Mutating a nanobody against a SnoaL-like protein

The starting design was a nanobody set with all three CDR loops and part of its framework against a SnoaL-like domain-containing protein from unclassified Porticoccaceae.

Target: MKSVEQRIQTLEDRQALQELTSSYLIALDDAADLEQLLNHFTDDAVFDMTALDYPTFEGMAALRELFTGAFASMNHSAHYATNFKIDSLEQDRASARTHAMGMGVPVEGESVLFYVQYHLQFQRINGNWKIKSLRGQPLMPIS

Starting nanobody: QVQLQESGGGLVQPGGSLRLSCAASGTTLSRFGLGWYRQAPGKERELVASIFVGDYTNYAESVEGRFTISRDNVKNTLYLQMNSLKPEDTAMYYCRDYLYGSWGQGTQVTVSS

The two are predicted to dock like this:
Amino acid sequence: MKSVEQRIQTLEDRQALQELTSSYLIALDDAADLEQLLNHFTDDAVFDMTALDYPTFEGMAALRELFTGAFASMNHSAHYATNFKIDSLEQDRASARTHAMGMGVPVEGESVLFYVQYHLQFQRINGNWKIKSLRGQPLMPIS
Amino acid sequence: QVQLQESGGGLVQPGGSLRLSCAASGTTLSRFGLGWYRQAPGKERELVASIFVGDYTNYAESVEGRFTISRDNVKNTLYLQMNSLKPEDTAMYYCRDYLYGSWGQGTQVTVSS
């Protein structure tokens, strides 16, 4: 039987995980502060879009290169995440999934649109939740 | 629509070299990221090399040290320099533009013993 304090902590953690995920996507779309964006991730985080035929990016150095490229390649972007569902929640680890629709106007070329399911793993580091891994799976064919 | 076209494949002896090229029409190759993939008969398509902004590159373990990915922004062309070719490098090679999810039609590389 969980104490009132434990139940409150669980509710706060659930809210914090959703806020962290939304904050990451907003930081990505704002494209204004690379270090603030990277601070959403653990130092050893994995960004895995191999189901979309992308390479994997592991660790802070690789993530920095990935997001530097994302910021440099887009004039406008928007990510809409819905159906956020926590699949597991422990004291210092959690997992969730969400559906995302992403759209962008690149600096050169045609606009892009994609539909993916994100699978997230989270880790609490010094009292703060961080993204430990982000894996994408397509929701529908990408041409 | 981005259309990609690979070229530079062919027949080569073990130990030889080839340089693959990938050009785009309709627009420029994206600055976000580009990659080379290969598919041998009866196998799944696999990543060979990728290049992202700032010349951040990744290589499959099987080709590291032998293959080099590069891009020329003036010529709007992606390259794969393949040295010390082995029979196991025989495959159809495809380029990909990660921004659009585009694939080329492929160019055949055959390394015959």

Numbering runs sequentially along each chain, without an antibody scheme. All structures and binding effects here came from calculation, with no measurement behind them.

The nanobody's Y37, L47, F52, R96, Y98 and W103 gathered around the target loop spanning L52 to F57. Its F32, V53 and Y56 leaned on the neighboring helix, while Q1, T28, L99 and Y100 reached the target's P106 to V112 stretch. Each variant was made from, and compared with, the best design so far, called the working design.

Y56->N + Y98->F gave a predicted loss. In CDR2, Y56 had covered the target's F57, A62 and E65, but the smaller asparagine reached only E65. In CDR3, F98 kept the tyrosine's contacts with target Y54 and P55, making the missing ring at 56 the likelier cause.

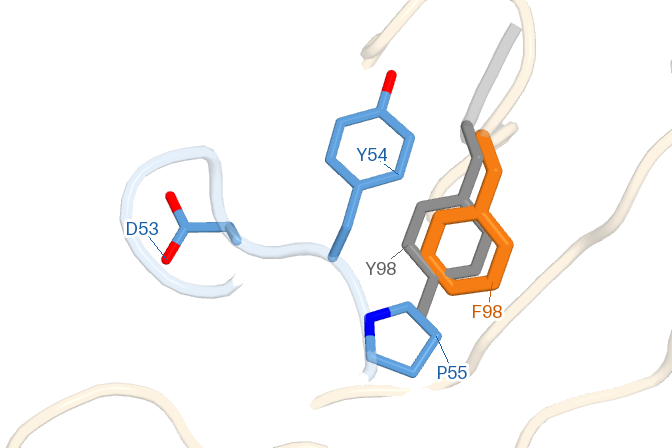
Y98->F beside target D53, Y54 and P55, with the old side chain gray, the new one orange and target residues blue. Throughout, dashed lines are the polar contacts of just the one model drawn; the text goes by what most predictions agree on, which may be fewer bonds.

With G54->Y + L99->A, predicted affinity fell sharply, and no reliable pose emerged. The nanobody's G54 had only grazed target E65, whereas L99 had rested against M74 and P106. Added bulk near the helix or lost hydrophobic contact could each have been responsible.

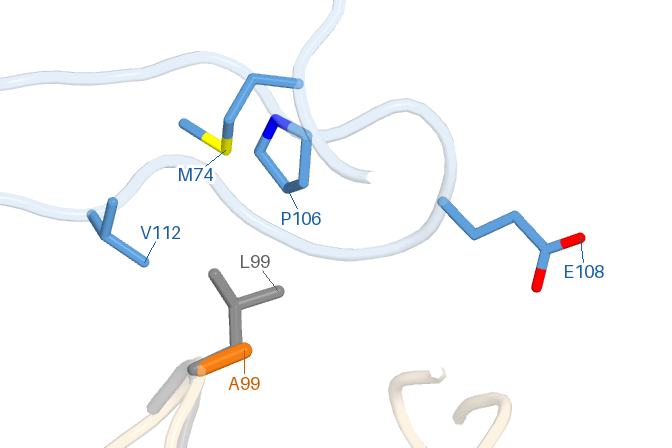
L99->A overlaid on the earlier pose, near target M74, P106 and V112.

F52->L + Y100->V brought a large predicted loss and left the placement uncertain. F52 had lain against target P55 and F57, and Y100 had hydrogen-bonded to the backbone of E108 and E110. Both replacements were shorter and lacked a ring, probably covering less surface.

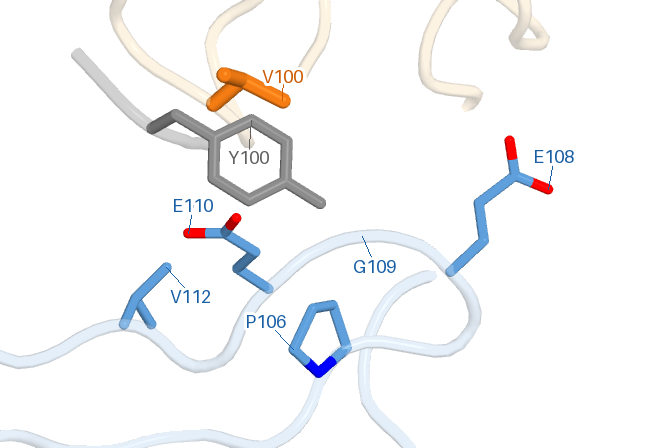
Y100->V near target E108, G109, E110 and V112.

T28->P + Y98->F also caused a steep predicted decrease, with no dependable pose. In CDR1, T28 had hydrogen-bonded to target E108. Proline cannot donate such a bond and restricts the backbone, so it was more suspect than F98, which had held its contacts before.

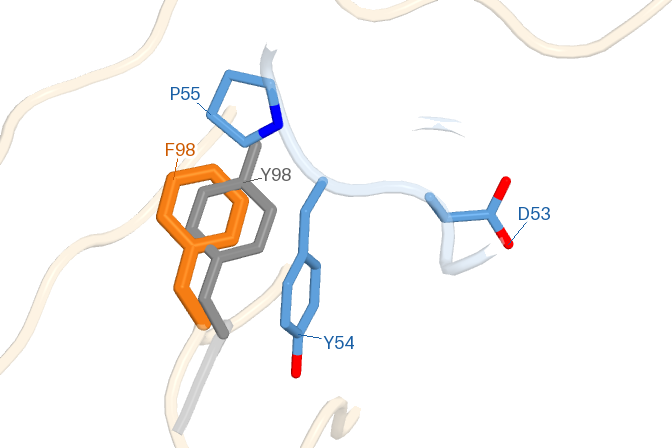
Y98->F alongside target D53, Y54 and P55.

L29->I + R31->I produced a predicted gain and became the working design. Position 29 had no lasting target contact before or after. R31 had none either, but I31 settled against the helix at target A72 and S73, small residues accessible to a compact hydrophobic group. The gain came despite losing the nanobody's Q1 hydrogen bond and R96 salt bridge, and neither mutation was tested alone.

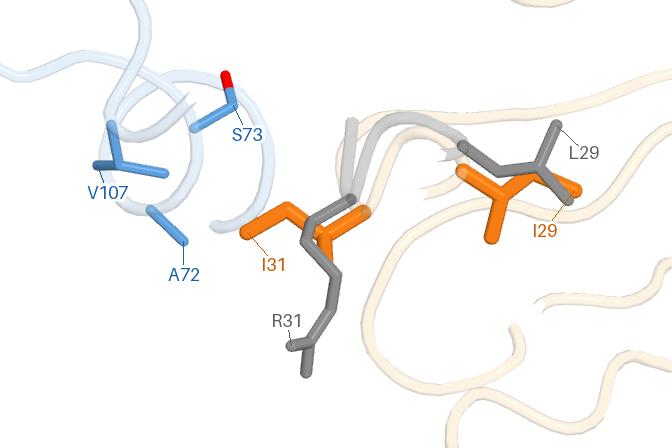
L29->I + R31->I near target A72, S73 and V107.

For F32->Y + Y98->N, the predicted loss was large and the pose unresolved. F32 had nestled among target Y54, L66, G69 and A70, where an added hydroxyl might fit poorly. Asparagine at 98 removed the ring that had covered target Y54 and P55.

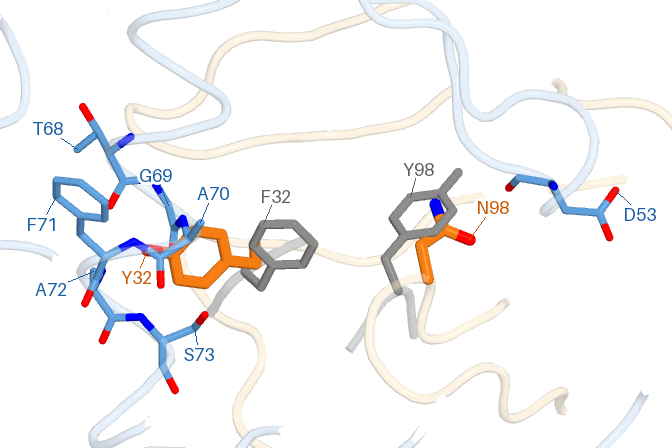
F32->Y + Y98->N overlaid on the earlier pose, near target D53 and T68 to S73.

N58->S + Y100->N lowered predicted affinity. The nanobody's N58 had brushed target P55 and T56, and serine made no consistent contact. N100 lost the tyrosine's backbone hydrogen bonds and merely grazed target V112, probably the greater cost.

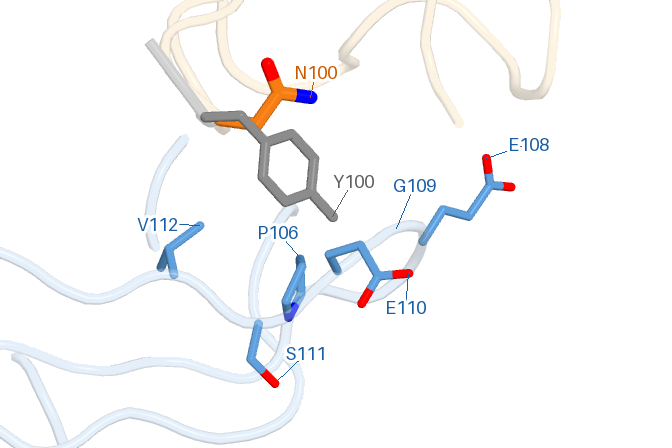
Y100->N beside target E108 to V112.

T28->R + Y98->S led to a large predicted loss, without a trustworthy pose. Arginine might in principle have paired with target E108, threonine's former partner, but serine at 98 left little side chain to cover target Y54 and P55.

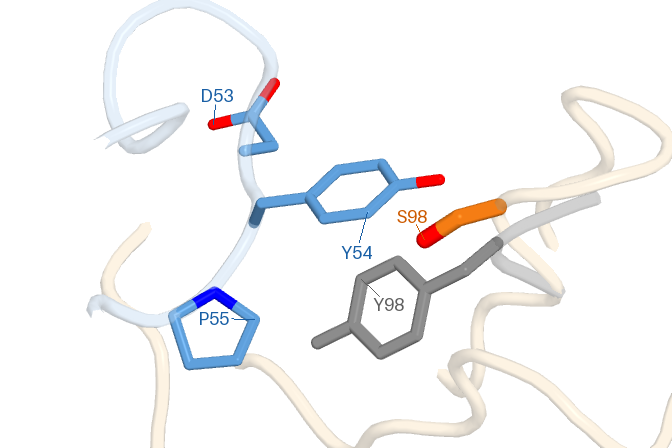
Y98->S overlaid on the earlier pose, near target D53, Y54 and P55.

After G54->D + R96->G, predicted affinity dropped steeply. The nanobody took a different pose, with its D54 forming salt bridges to target R93 and K132. R96 had hydrogen-bonded to the backbone of target L52 and D53, while glycine held nothing steadily. Losing that anchor and adding an acid near target E65 may both have disfavored the original pose.

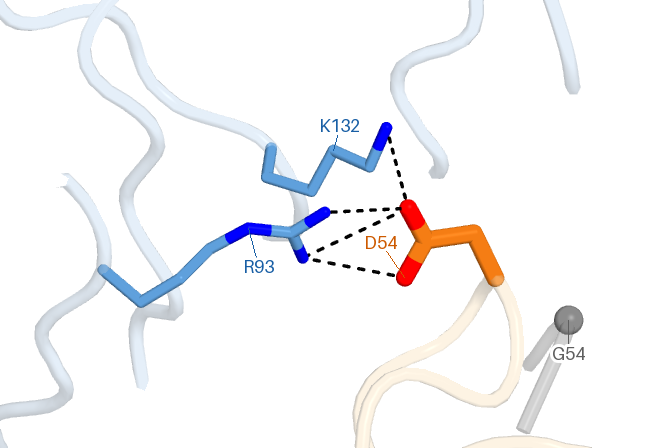
G54->D with target R93 and K132, the old binder overlaid on the new pose.

I31->Y + S50->D resulted in a large predicted decrease and no clear placement. Tyrosine may have crowded target A72 and S73, where I31 had sat. S50 had lightly touched target P55, whose nonpolar ring offers nothing to an aspartate's charge.

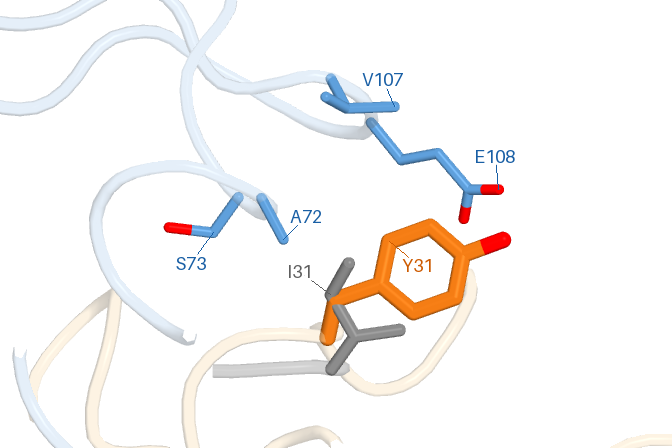
I31->Y near target A72, S73, V107 and E108.

R96->Y + Y100->N gave a heavy predicted loss, with the pose undetermined. The pair replaced the residues that had hydrogen-bonded to two target loops, at L52 and D53 and at E108 and E110, plausibly loosening both holds at once.

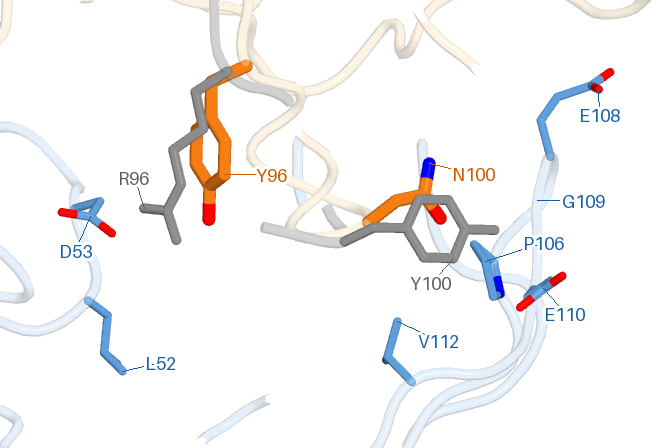
R96->Y + Y100->N with target L52, D53 and P106 to V112.

T28->S + G54->N increased predicted affinity, and both mutations were carried forward. S28 gave up the hydrogen bond to target E108, and N54 only skimmed T68, as glycine had skimmed E65. The nanobody's I31 gained contact with E108, while F32 lost L66 and A70. These contacts did not readily explain the gain.

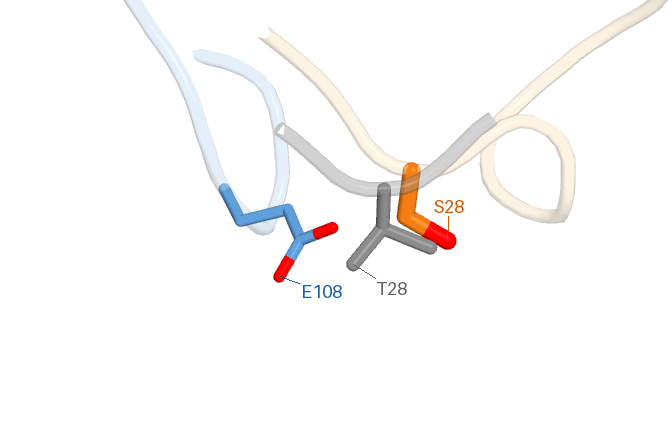
T28->S beside target E108.

N58->Q + R96->K yielded a predicted gain and became the working design. Where asparagine had only brushed the target loop, the longer Q58 hydrogen-bonded to the backbone of target T56. K96 preserved the positive charge and arginine's bonds to the L52 and D53 backbone. The new bond was a plausible reason, though it was not isolated.

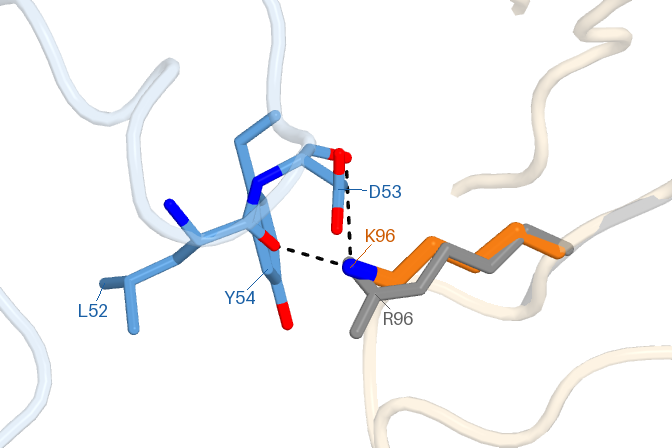
R96->K with target L52, D53 and Y54.

I31->T + Y98->F left predicted affinity essentially unchanged, so the working design stayed. Of isoleucine's target partners, S73, V107 and E108, threonine kept only V107. F98 still covered target Y54 and P55, although the backbone hydrogen bond disappeared. This suggested that the hydroxyl at 98 was dispensable.

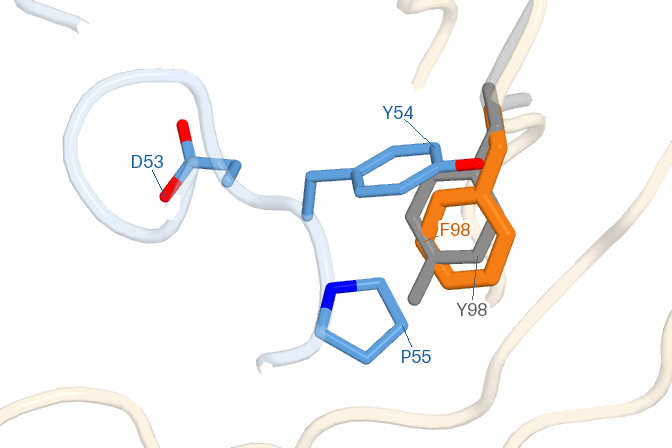
Y98->F next to target D53, Y54 and P55.

F52->V + Y100->N decreased predicted affinity. V52 retained target F57 but lost P55, and N100 traded tyrosine's E110 backbone bond and V112 contact for glancing touches. New hydrogen bonds from the nanobody's T27 and S28 to E108 apparently could not make up for the two rings.

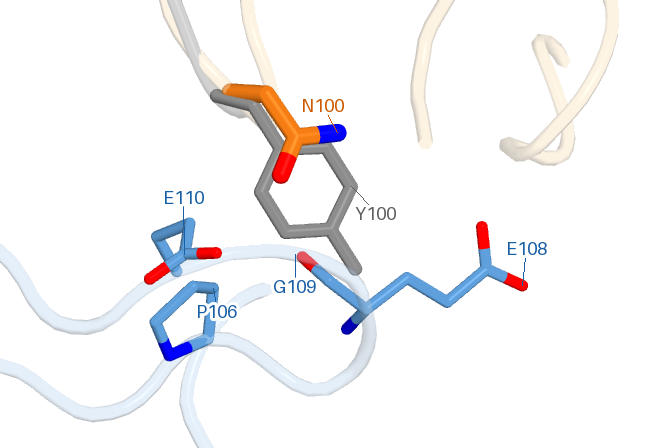
Y100->N near target P106 and E108 to E110, the old binder overlaid on the new pose.

I31->G + K96->R made no appreciable predicted difference and was not kept. R96 bonded to the same target backbone as lysine. G31 shed nearly all of isoleucine's contacts, while the nanobody's Q1 regained its bond to target E110. The side chain at 31 therefore seemed less important than its contacts had implied.

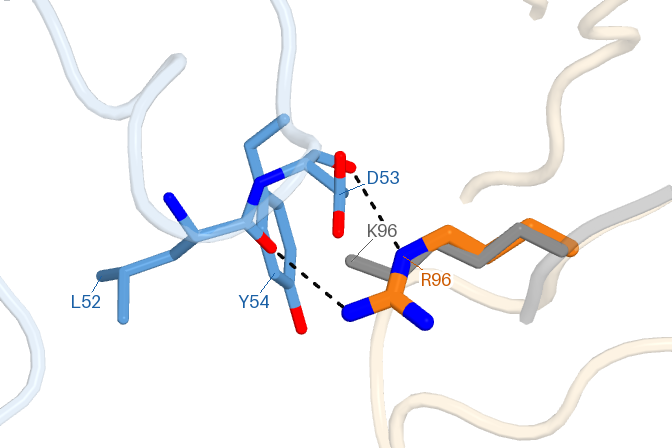
K96->R beside target L52, D53 and Y54.

Y98->M + Y100->H caused a large predicted loss, and no convincing pose was found. Flexible methionine replaced the flat ring against target Y54 and P55, and histidine may have been too short to repeat tyrosine's contacts with E110 and V112.

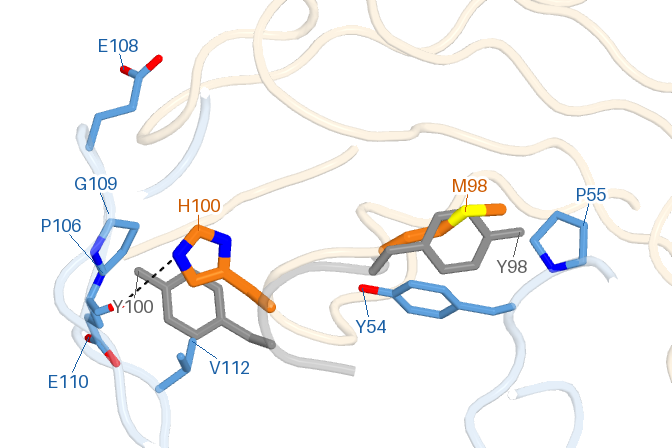
Y98->M + Y100->H with target Y54, P55, E110 and V112.

F32->N + N54->Y sharply reduced predicted affinity and left the pose in doubt. A small polar group replaced the ring lying against target G69 and S73, while a bulky one arrived where N54 had skimmed E65 and T68. Either could have disturbed the fit along the helix.

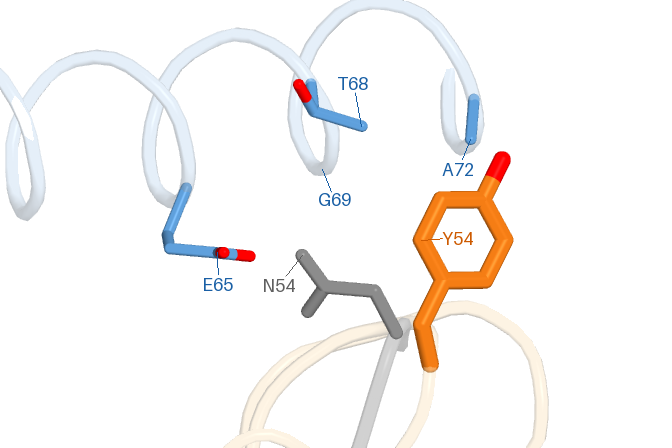
N54->Y overlaid on the earlier pose, near target E65, T68, G69 and A72.

The best design overall carried T28->S + L29->I + R31->I + G54->N + N58->Q + R96->K. It showed a large predicted gain over the start, with a confidently modelled interface.

Final nanobody: QVQLQESGGGLVQPGGSLRLSCAASGTSISIFGLGWYRQAPGKERELVASIFVNDYTQYAESVEGRFTISRDNVKNTLYLQMNSLKPEDTAMYYCKDYLYGSWGQGTQVTVSS

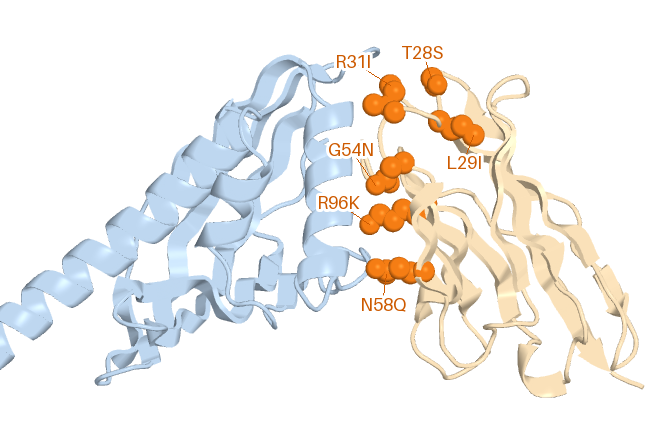
The final complex, with the target pale blue, the binder pale orange and side chains that differ from the start as orange spheres.

The predictions favored a binder that surrounded the target's L52 to F57 loop. That meant lysine or arginine at 96 for the L52 and D53 backbone, tyrosine or perhaps phenylalanine at 98 over Y54 and P55, F52 against P55 and F57, and Q58 reaching the T56 backbone. The framework's Y37, L47 and W103 also lined this loop but were never varied. On either side, the favored nanobody kept F32 and Y56 against the helix, and L99 and Y100 against the target's P106 to V112 stretch. Position 31 tolerated smaller side chains.

The predictions disfavored variants that shrank the interface aromatics or removed the positive residue at 96, along with those carrying proline at 28, tyrosine at 31, 32 or 54, or aspartate at 50 or 54. Because every mutation came paired with another, these preferences remain inferences about individual positions.